Antibody Fv designs against a LytR C-terminal domain

Target, a LytR C-terminal domain-containing protein from an Acidimicrobiaceae bacterium: MRVANATTINGLAGKVTDFLAGKGYDVVAPVNANSYLSATTIYYAPGFLYSADSLAEDLALSPASVAPYSSSVPLNLPEEDITVLAGPDLSILANG

Starting Fv: VH: EVQLVQSGRGLVRPGGSLRLSCAASGFTFSDYAMSWVRQGPGMGLEWVSTIFRSGSIIYYVDSVKGRFTISRDNSKDTLFLHMTSLRAEDTAVYYCAKLGDTRKGTGQMESWGQGTLVTVSS VL: DIVMTQSPSTLSASVGDRVTITCRASQSIVKYVAWYQQKPGKAPKLLMYKASTLQTGVPSRFSGSGSGTEFTLTISSLQTDDFATYYCQKTDDFPLTFGPGTKVEIK

Co-folded model of the target and the binder:
Amino acid sequence: MRVANATTINGLAGKVTDFLAGKGYDVVAPVNANSYLSATTIYYAPGFLYSADSLAEDLALSPASVAPYSSSVPLNLPEEDITVLAGPDLSILANG
Amino acid sequence: EVQLVQSGRGLVRPGGSLRLSCAASGFTFSDYAMSWVRQGPGMGLEWVSTIFRSGSIIYYVDSVKGRFTISRDNSKDTLFLHMTSLRAEDTAVYYCAKLGDTRKGTGQMESWGQGTLVTVSS
Amino acid sequence: DIVMTQSPSTLSASVGDRVTITCRASQSIVKYVAWYQQKPGKAPKLLMYKASTLQTGVPSRFSGSGSGTEFTLTISSLQTDDFATYYCQKTDDFPLTFGPGTKVEIK
Repeated sequence: MRVANATTINGLAGKVTDFLAGKGYDVVAPVNANSYLSATTIYYAPGFLYSADSLAEDLALSPASVAPYSSSVPLNLPEEDITVLAGPDLSILANG
Repeated sequence: EVQLVQSGRGLVRPGGSLRLSCAASGFTFSDYAMSWVRQGPGMGLEWVSTIFRSGSIIYYVDSVKGRFTISRDNSKDTLFLHMTSLRAEDTAVYYCAKLGDTRKGTGQMESWGQGTLVTVSS
Repeated sequence: DIVMTQSPSTLSASVGDRVTITCRASQSIVKYVAWYQQKPGKAPKLLMYKASTLQTGVPSRFSGSGSGTEFTLTISSLQTDDFATYYCQKTDDFPLTFGPGTKVEIK
């Protein structure tokens, strides 16, 4: 999976990546998203809803944060099974 | 060793209620999603419900929505199924099952309880 | 909803036979199929997941293959312990739908 920073908070995606790696997730290098979000969204490919819901639990996010990939919302990011667009609701992870 | 020990058999009339329990041991219960699966007499397996690790994420098969409630008590390593408005078609052996590692994206049912017979009969 | 089917519904075989059971999904589920064995009066036992990954402790005579909409479970040389009913299960997304089962009987 990959984390993309969808905020103006420097280093947020790196902090979220480190947190998830500590939880045992297989995370690749973080990137910046192409746009900003008001809340985190977790996108998943077919077969990854189970992992995406579990990821939402670990990030203390509602199930409403989880969505399948859609061609109508292109991310313009390298392909992954799961993409976390980190929003400001994860800002607590940047403070540690 | 993983063990899932289920409550004893239940007999109820149509419209009645029953609560099933499944006591877990041999693994860290709070680290795994859990499911109920049922099997009618001479019938195949039917997935009923799944509850995720914290209990915040829950799924049901359409036929039981609004009638069945899955829950878990992670402090007592116990899974529950509260069944209400029971119908004859709910007659089945009910199995609890431990799912695979949620971080690996798999919904396979790795370990199963012994089953609980629920009979809904007038 | 994705429908799971299995063929054959019943299969008669002898010890030593190569047995193949087919599971079909009405839409692609990629490789997300699990296989279970069930003997009368017993709980199901997980054999395989992700189409071809053998569960720990399951004999190597069991193998699985397939992707998309068609999946197979193969027993390379049937043993007396293998007479049972076999279920496939969709494991990609909810619902976690089972196939109707294939009963393997002594010929």

The target site comprised a helical stretch from Leu49 to Asp58, helical Lys23 and Pro63, and the loop segments Gly24–Asp26 and Pro46–Phe48. Initially, heavy-chain CDR-H2 faced the acidic target residues Asp53, Glu57 and Asp58, CDR-H3 lay over target Tyr50 and Ser51, and the light chain met the Gly47–Tyr50 edge. Numbering is sequential along each chain.

All structures and outcomes here were computer predictions, and none was measured in a laboratory. Each design was built on and compared with the best so far, called the reference.

Design 1. The predicted effect of heavy-chain p.Phe52His with light-chain p.Phe94Arg was that binding became neither stronger nor weaker. Heavy-chain His52 kept the phenylalanine's packing against target Tyr50 and Asp53, and its polar ring added a hydrogen bond to Asp53. Light-chain residue 94 moved from target Tyr50 to Leu49. Gain and loss may have cancelled, and the starting Fv remained the reference.

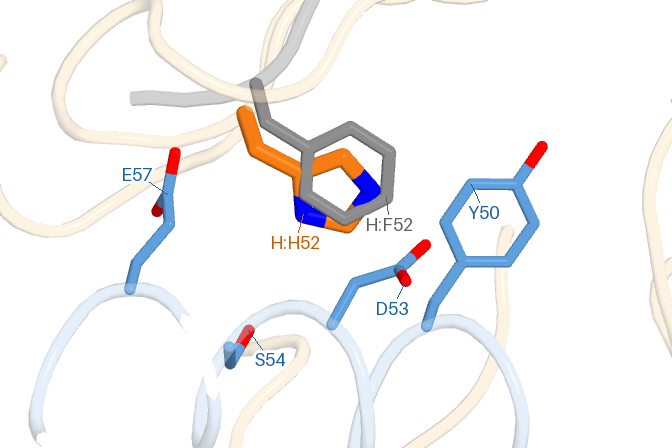
Heavy-chain p.Phe52His near target Tyr50 and Asp53, with the old side chain gray, the new one orange and target residues blue. Only one of the repeated predictions is pictured each time, with dashes for its possible hydrogen bonds; the discussion ignores those that don't recur across predictions.

Design 2. Against the reference, heavy-chain p.Ile57Lys with light-chain p.Tyr32Ile roughly tied on predicted binding. Heavy-chain Lys57 still rested on target Asp53 and Pro63, but left Glu57 and formed no salt bridge despite its acidic surroundings. Light-chain Ile32 touched target Gly47 as the tyrosine had. Neither edit was kept.

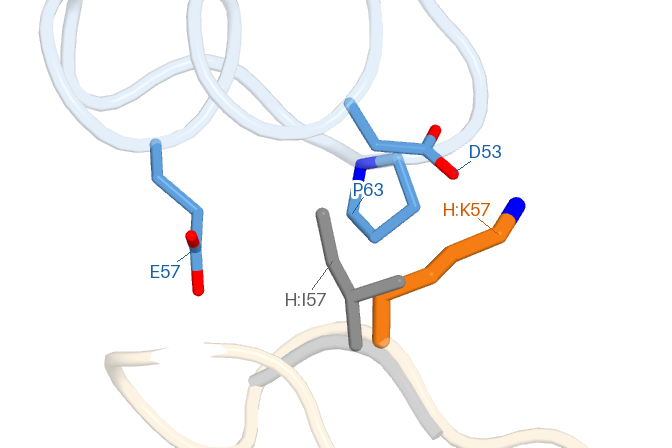
Heavy-chain p.Ile57Lys near target Asp53, Glu57 and Pro63.

Design 3. Where heavy-chain p.Thr102Val and light-chain p.Asp93Phe were made, predicted affinity slipped. The complex could not be modelled reliably, so the new contacts were unknown. Valine resembles threonine in shape but lacks the hydroxyl that had bonded to target Ser54. That loss, or the bulky light-chain ring beside target Leu49, may have been responsible.

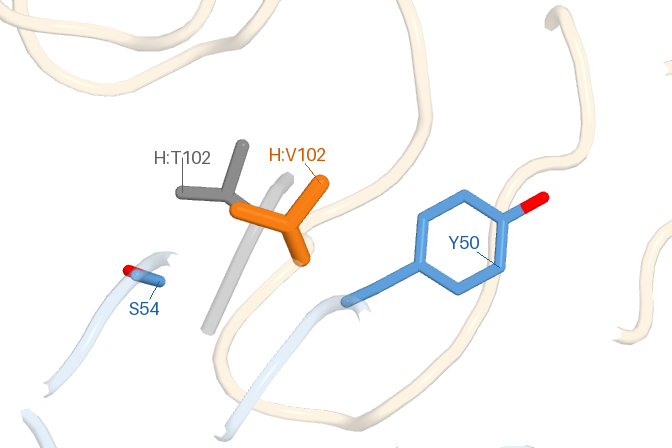
Heavy-chain p.Thr102Val near target Tyr50 and Ser54.

Design 4. The variant with heavy-chain p.Ile57Arg and p.Arg103Tyr was predicted to be affinity-lowering. Its placement was also uncertain. Heavy-chain Ile57 had covered target Asp53, Glu57 and Pro63, while heavy-chain Arg103 had lain against target Tyr25 and bonded to the Lys23 backbone. Either replacement could have disturbed that fit, and both were dropped.

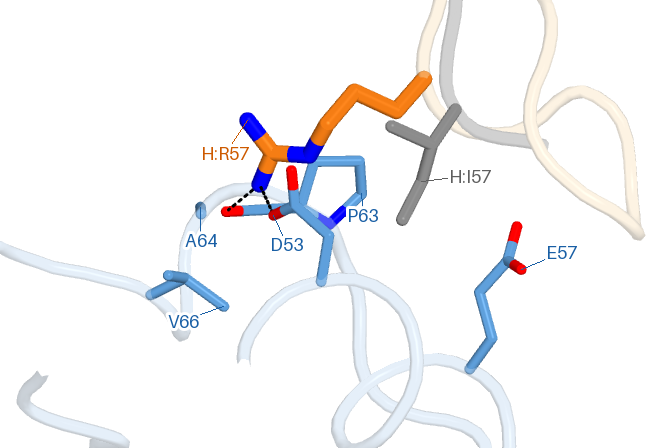
Heavy-chain p.Ile57Arg near target Asp53, Glu57 and Pro63.

Design 5. The effect of heavy-chain p.Phe52His and p.Ser54Leu with light-chain p.Phe94Arg was predicted to be stronger binding. Only the leucine distinguished this from design 1, so it accounted for the gain in this background. It traded the serine's side-chain hydrogen bond to target Glu57 for packing against that residue, keeping the backbone bond. Heavy-chain Gly55 and Ser56 added backbone bonds to the same glutamate, although heavy-chain Arg53 lost its salt bridge there. Leucine apparently helped the loop close around the glutamate. This became the reference.

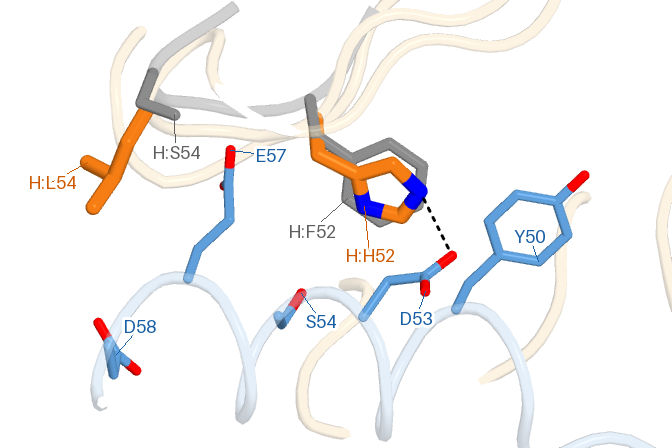
Heavy-chain p.Phe52His and p.Ser54Leu near target Tyr50, Asp53 and Glu57.

Design 6. Against the new reference, heavy-chain p.Leu54Ile with p.Ile57Leu lost on predicted binding by a wide margin. Both residues kept their backbone bonds and packing at target Glu57, and heavy-chain Leu57 still reached target Asp53 and Pro63. The contacts did not explain the drop, though side-chain branching may matter in this turn.

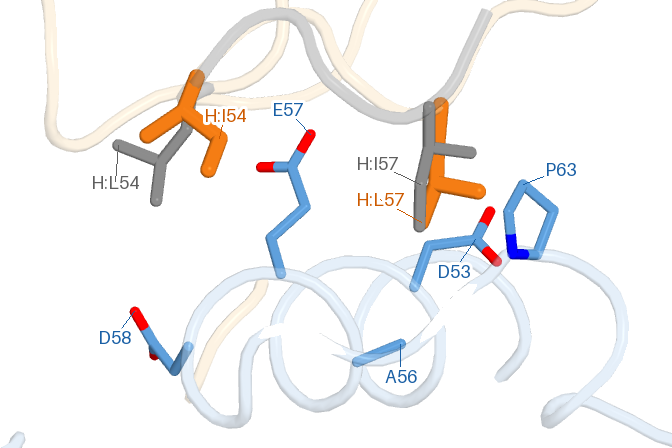
Heavy-chain p.Leu54Ile and p.Ile57Leu near target Asp53, Glu57 and Pro63.

Design 7. Where heavy-chain p.Leu54Lys and light-chain p.Arg94Phe were made, predicted affinity fell sharply. No dependable arrangement of the complex emerged. Lysine might seem suited to target Glu57, but it replaced the leucine that had packed there. The light-chain edit restored the original phenylalanine in place of an arginine touching target Leu49, and the two effects could not be separated.

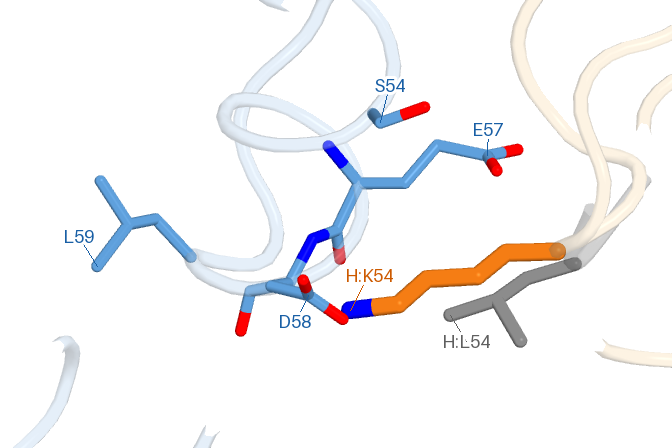
Heavy-chain p.Leu54Lys, laid onto the earlier design's pose, near target Glu57 and Asp58.

Design 8. The variant with heavy-chain p.Arg53Lys and p.Gly107Ser was predicted to be affinity-enhancing. Heavy-chain Lys53 preserved the arginine's hydrogen bonds to target Ser54 and Glu57 and its salt bridge with Asp58. Heavy-chain Ser107 packed against target Tyr50, which the glycine had only grazed, and heavy-chain Tyr59 and Leu99 also gained contact with it. Fuller enclosure of that ring plausibly helped, though neither edit was tested alone. Both passed into the reference.

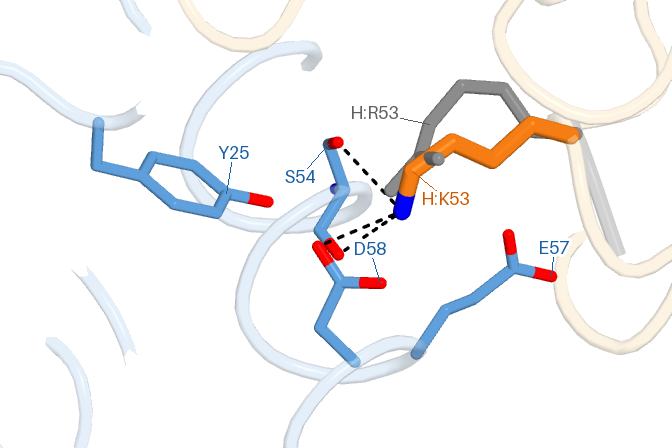
Heavy-chain p.Arg53Lys near target Ser54, Glu57 and Asp58.

Design 9. The effect of heavy-chain p.Ser56Gly with light-chain p.Asp92Thr was predicted to be weaker binding. Glycine kept the backbone bond to target Glu57 but gave up the serine's hydroxyl bond and packing. Light-chain Thr92 settled on target Gly47, which the aspartate had only brushed, while light-chain Arg94 lost contact with target Tyr50. A looser hold on the glutamate was one plausible cause.

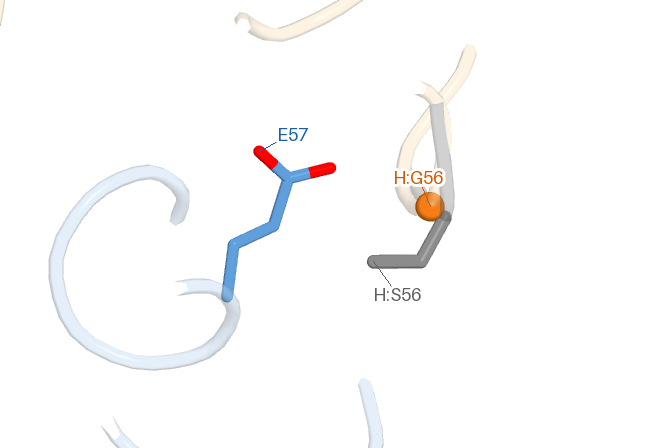
Heavy-chain p.Ser56Gly near target Glu57.

Design 10. Against the reference, light-chain p.Asp92Ser with p.Arg94Met lost on predicted binding. Light-chain Ser92 gained a backbone-to-backbone bond with target Gly47, but light-chain Met94 touched only target Leu49, where the arginine had also reached Tyr50. Heavy-chain Thr50 and Tyr59 lost contact with that tyrosine too, which may have outweighed the new bond.

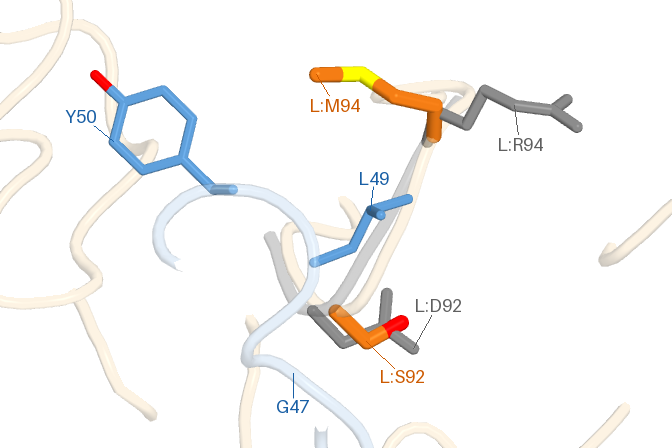
Light-chain p.Asp92Ser and p.Arg94Met near target Gly47, Leu49 and Tyr50.

Design 11. Where heavy-chain p.Lys53Gln, p.Thr102Trp and p.Thr106Asn were made, predicted affinity slipped. Heavy-chain Gln53 reduced the salt bridge with target Asp58 to a neutral hydrogen bond. Heavy-chain Trp102 spread across target Tyr25, Tyr50 and Ser54 but lacked the threonine's bond to Ser54, and heavy-chain residue 106 stayed peripheral. Extra bulk apparently did not compensate for the lost polar interactions.

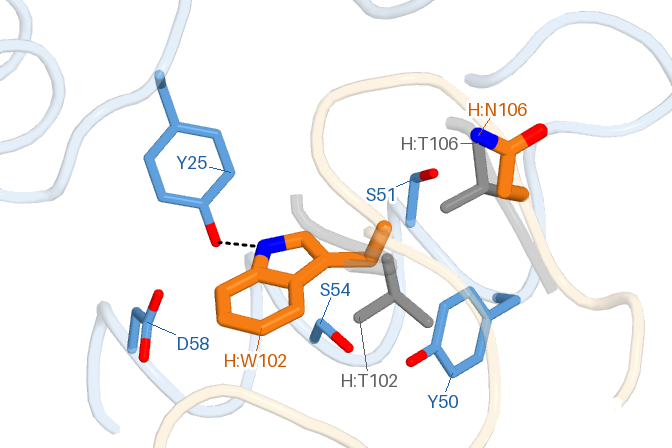
Heavy-chain p.Thr102Trp and p.Thr106Asn near target Tyr25, Tyr50, Ser51 and Ser54.

Design 12. The variant with heavy-chain p.Leu54Ser and light-chain p.Arg94Lys was predicted to be affinity-lowering. Light-chain Lys94 matched the arginine's contacts with target Leu49 and Tyr50. Heavy-chain Ser54 regained its side-chain bond to target Glu57 at the expense of packing. Read alongside design 5, this suggested that losing the leucine was costly.

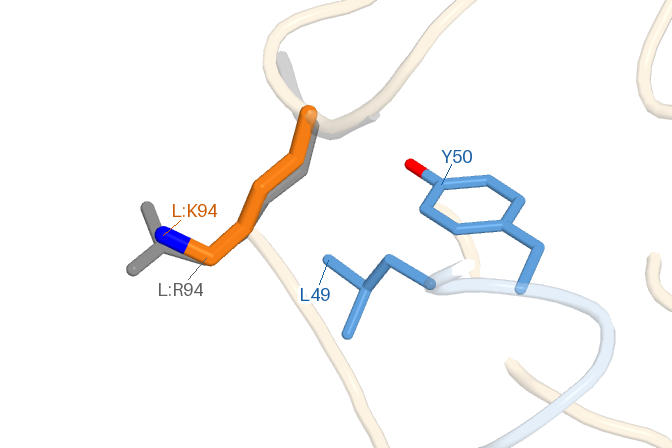
Light-chain p.Arg94Lys near target Leu49 and Tyr50.

Design 13. The effect of light-chain p.Tyr32Lys with p.Leu96Met was predicted to be stronger binding. Light-chain Lys32 retained the packing on target Gly47 and added a hydrogen bond to its backbone, a natural partner for an amine. Light-chain Met96 touched target Tyr50 as the leucine had. Nearby, light-chain Val30 gained contact with target Pro46, light-chain Asp93 moved its bond from target Leu49 to Tyr50, and light-chain Arg94 left that tyrosine. The light chain seemed better seated along this edge, and the pair joined the reference.

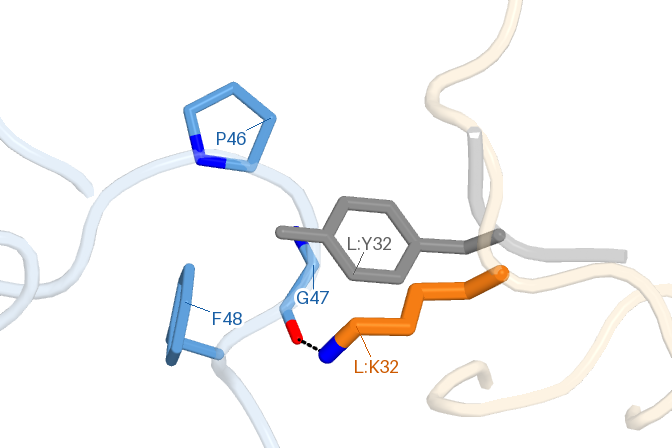
Light-chain p.Tyr32Lys near target Pro46, Gly47 and Phe48.

Design 14. Against that reference, heavy-chain p.Thr102Ser with p.Gly105Asn roughly tied on predicted binding. Serine kept the hydroxyl and all the threonine's contacts. The asparagine added bonds to target Gly47 and Ser51 and packed on Phe48. However, heavy-chain His52 lost its bond to target Asp53, and heavy-chain Thr50 left target Tyr50, perhaps offsetting those gains. The edits were not adopted.

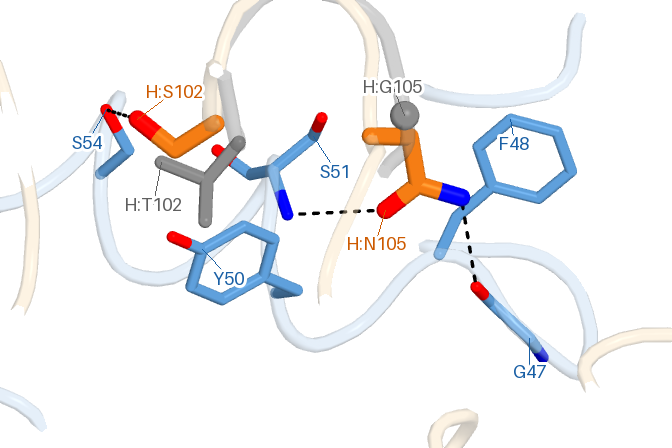
Heavy-chain p.Thr102Ser and p.Gly105Asn near target Gly47, Phe48, Ser51 and Ser54.

Design 15. Where heavy-chain p.Thr102Ser and p.Gly105Asn were combined with light-chain p.Ile29Gly, predicted affinity slipped. The two heavy-chain residues made the same contacts as in design 14, which implicated the light-chain edit. The isoleucine had no stable contact with the target, and the glycine only skimmed target Pro46. The larger side chain may instead have supported CDR-L1 from within.

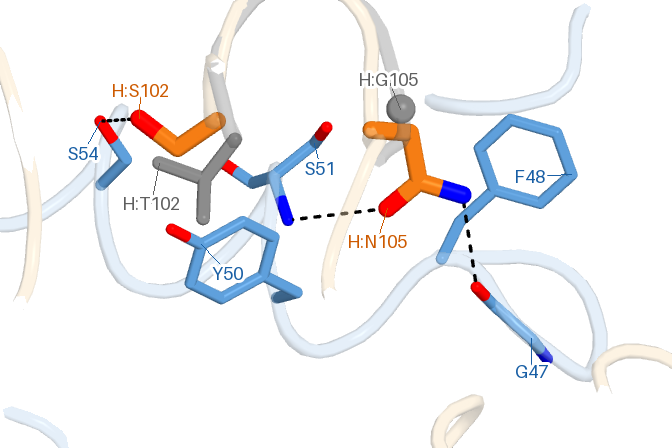
Heavy-chain p.Thr102Ser and p.Gly105Asn near target Gly47, Phe48, Ser51 and Ser54.

Design 16. The variant with heavy-chain p.Leu99Ile and p.Thr102Ser and light-chain p.Ile29Gly was predicted to be affinity-lowering. Heavy-chain Ile99 still packed on target Tyr50, and heavy-chain Ser102 kept its bonds to target Ser51 and Ser54, but heavy-chain His52 again lost its bond to target Asp53. The light-chain glycine was a reasonable suspect after design 15, although it was not isolated here.

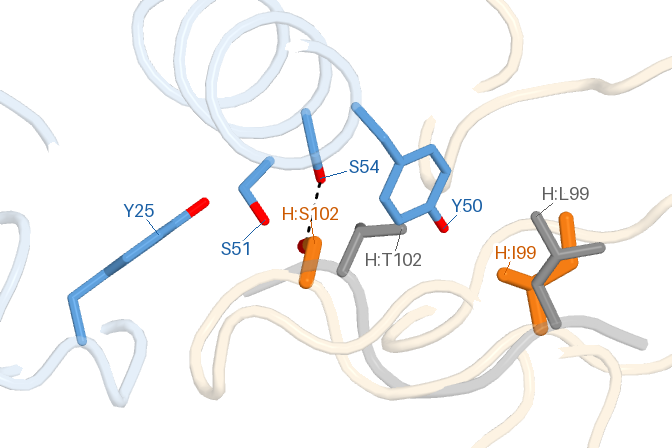
Heavy-chain p.Leu99Ile and p.Thr102Ser near target Tyr50, Ser51 and Ser54.

Design 13 was the best overall, with a confidently modelled interface and far better predicted binding than the start. It carried heavy-chain p.Phe52His, p.Arg53Lys, p.Ser54Leu and p.Gly107Ser, and light-chain p.Tyr32Lys, p.Phe94Arg and p.Leu96Met.

Final Fv: VH: EVQLVQSGRGLVRPGGSLRLSCAASGFTFSDYAMSWVRQGPGMGLEWVSTIHKLGSIIYYVDSVKGRFTISRDNSKDTLFLHMTSLRAEDTAVYYCAKLGDTRKGTSQMESWGQGTLVTVSS VL: DIVMTQSPSTLSASVGDRVTITCRASQSIVKKVAWYQQKPGKAPKLLMYKASTLQTGVPSRFSGSGSGTEFTLTISSLQTDDFATYYCQKTDDRPMTFGPGTKVEIK

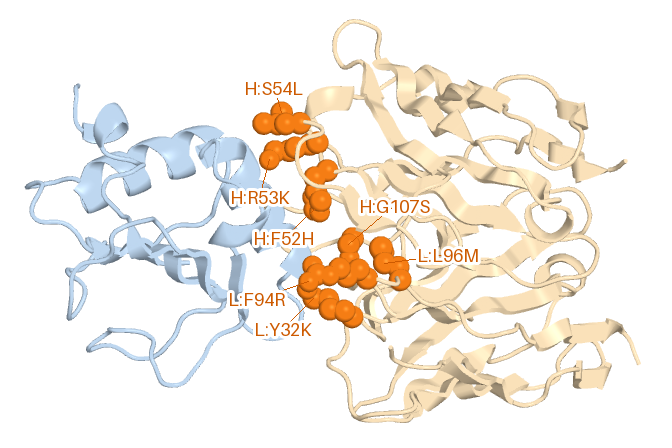
The final complex, with the target pale blue, the Fv pale orange and side chains that differ from the start as orange spheres.

The predictions favored enclosing target Tyr50 with both chains, using heavy-chain Thr50, His52, Tyr59, Leu99, Thr102 and Ser107 and light-chain Met96. At target Glu57, they favored backbone bonds from heavy-chain residues 53–57, with leucine at 54, a hydroxyl at 56 and isoleucine at 57. Target Asp58 suited a positive side chain at heavy-chain 53, target Asp53 took hydrogen bonds from heavy-chain His52 and Tyr59, and target Ser54 suited a small hydroxyl residue at heavy-chain 102. At the edges, light-chain Lys32 bonded to the target Gly47 backbone, light-chain Asp92 to the target Phe48–Tyr50 backbone, and heavy-chain Arg103 and Lys104 engaged target Lys23–Asp26.

The predictions argued against glycine at light-chain 29 and, from combined edits only, against replacing heavy-chain Leu54, removing the hydroxyl at heavy-chain 56 or 102, or neutralizing heavy-chain 53. Designs that put positive charge at heavy-chain 54 or 57 brought no predicted gain, despite the acidic surface opposite.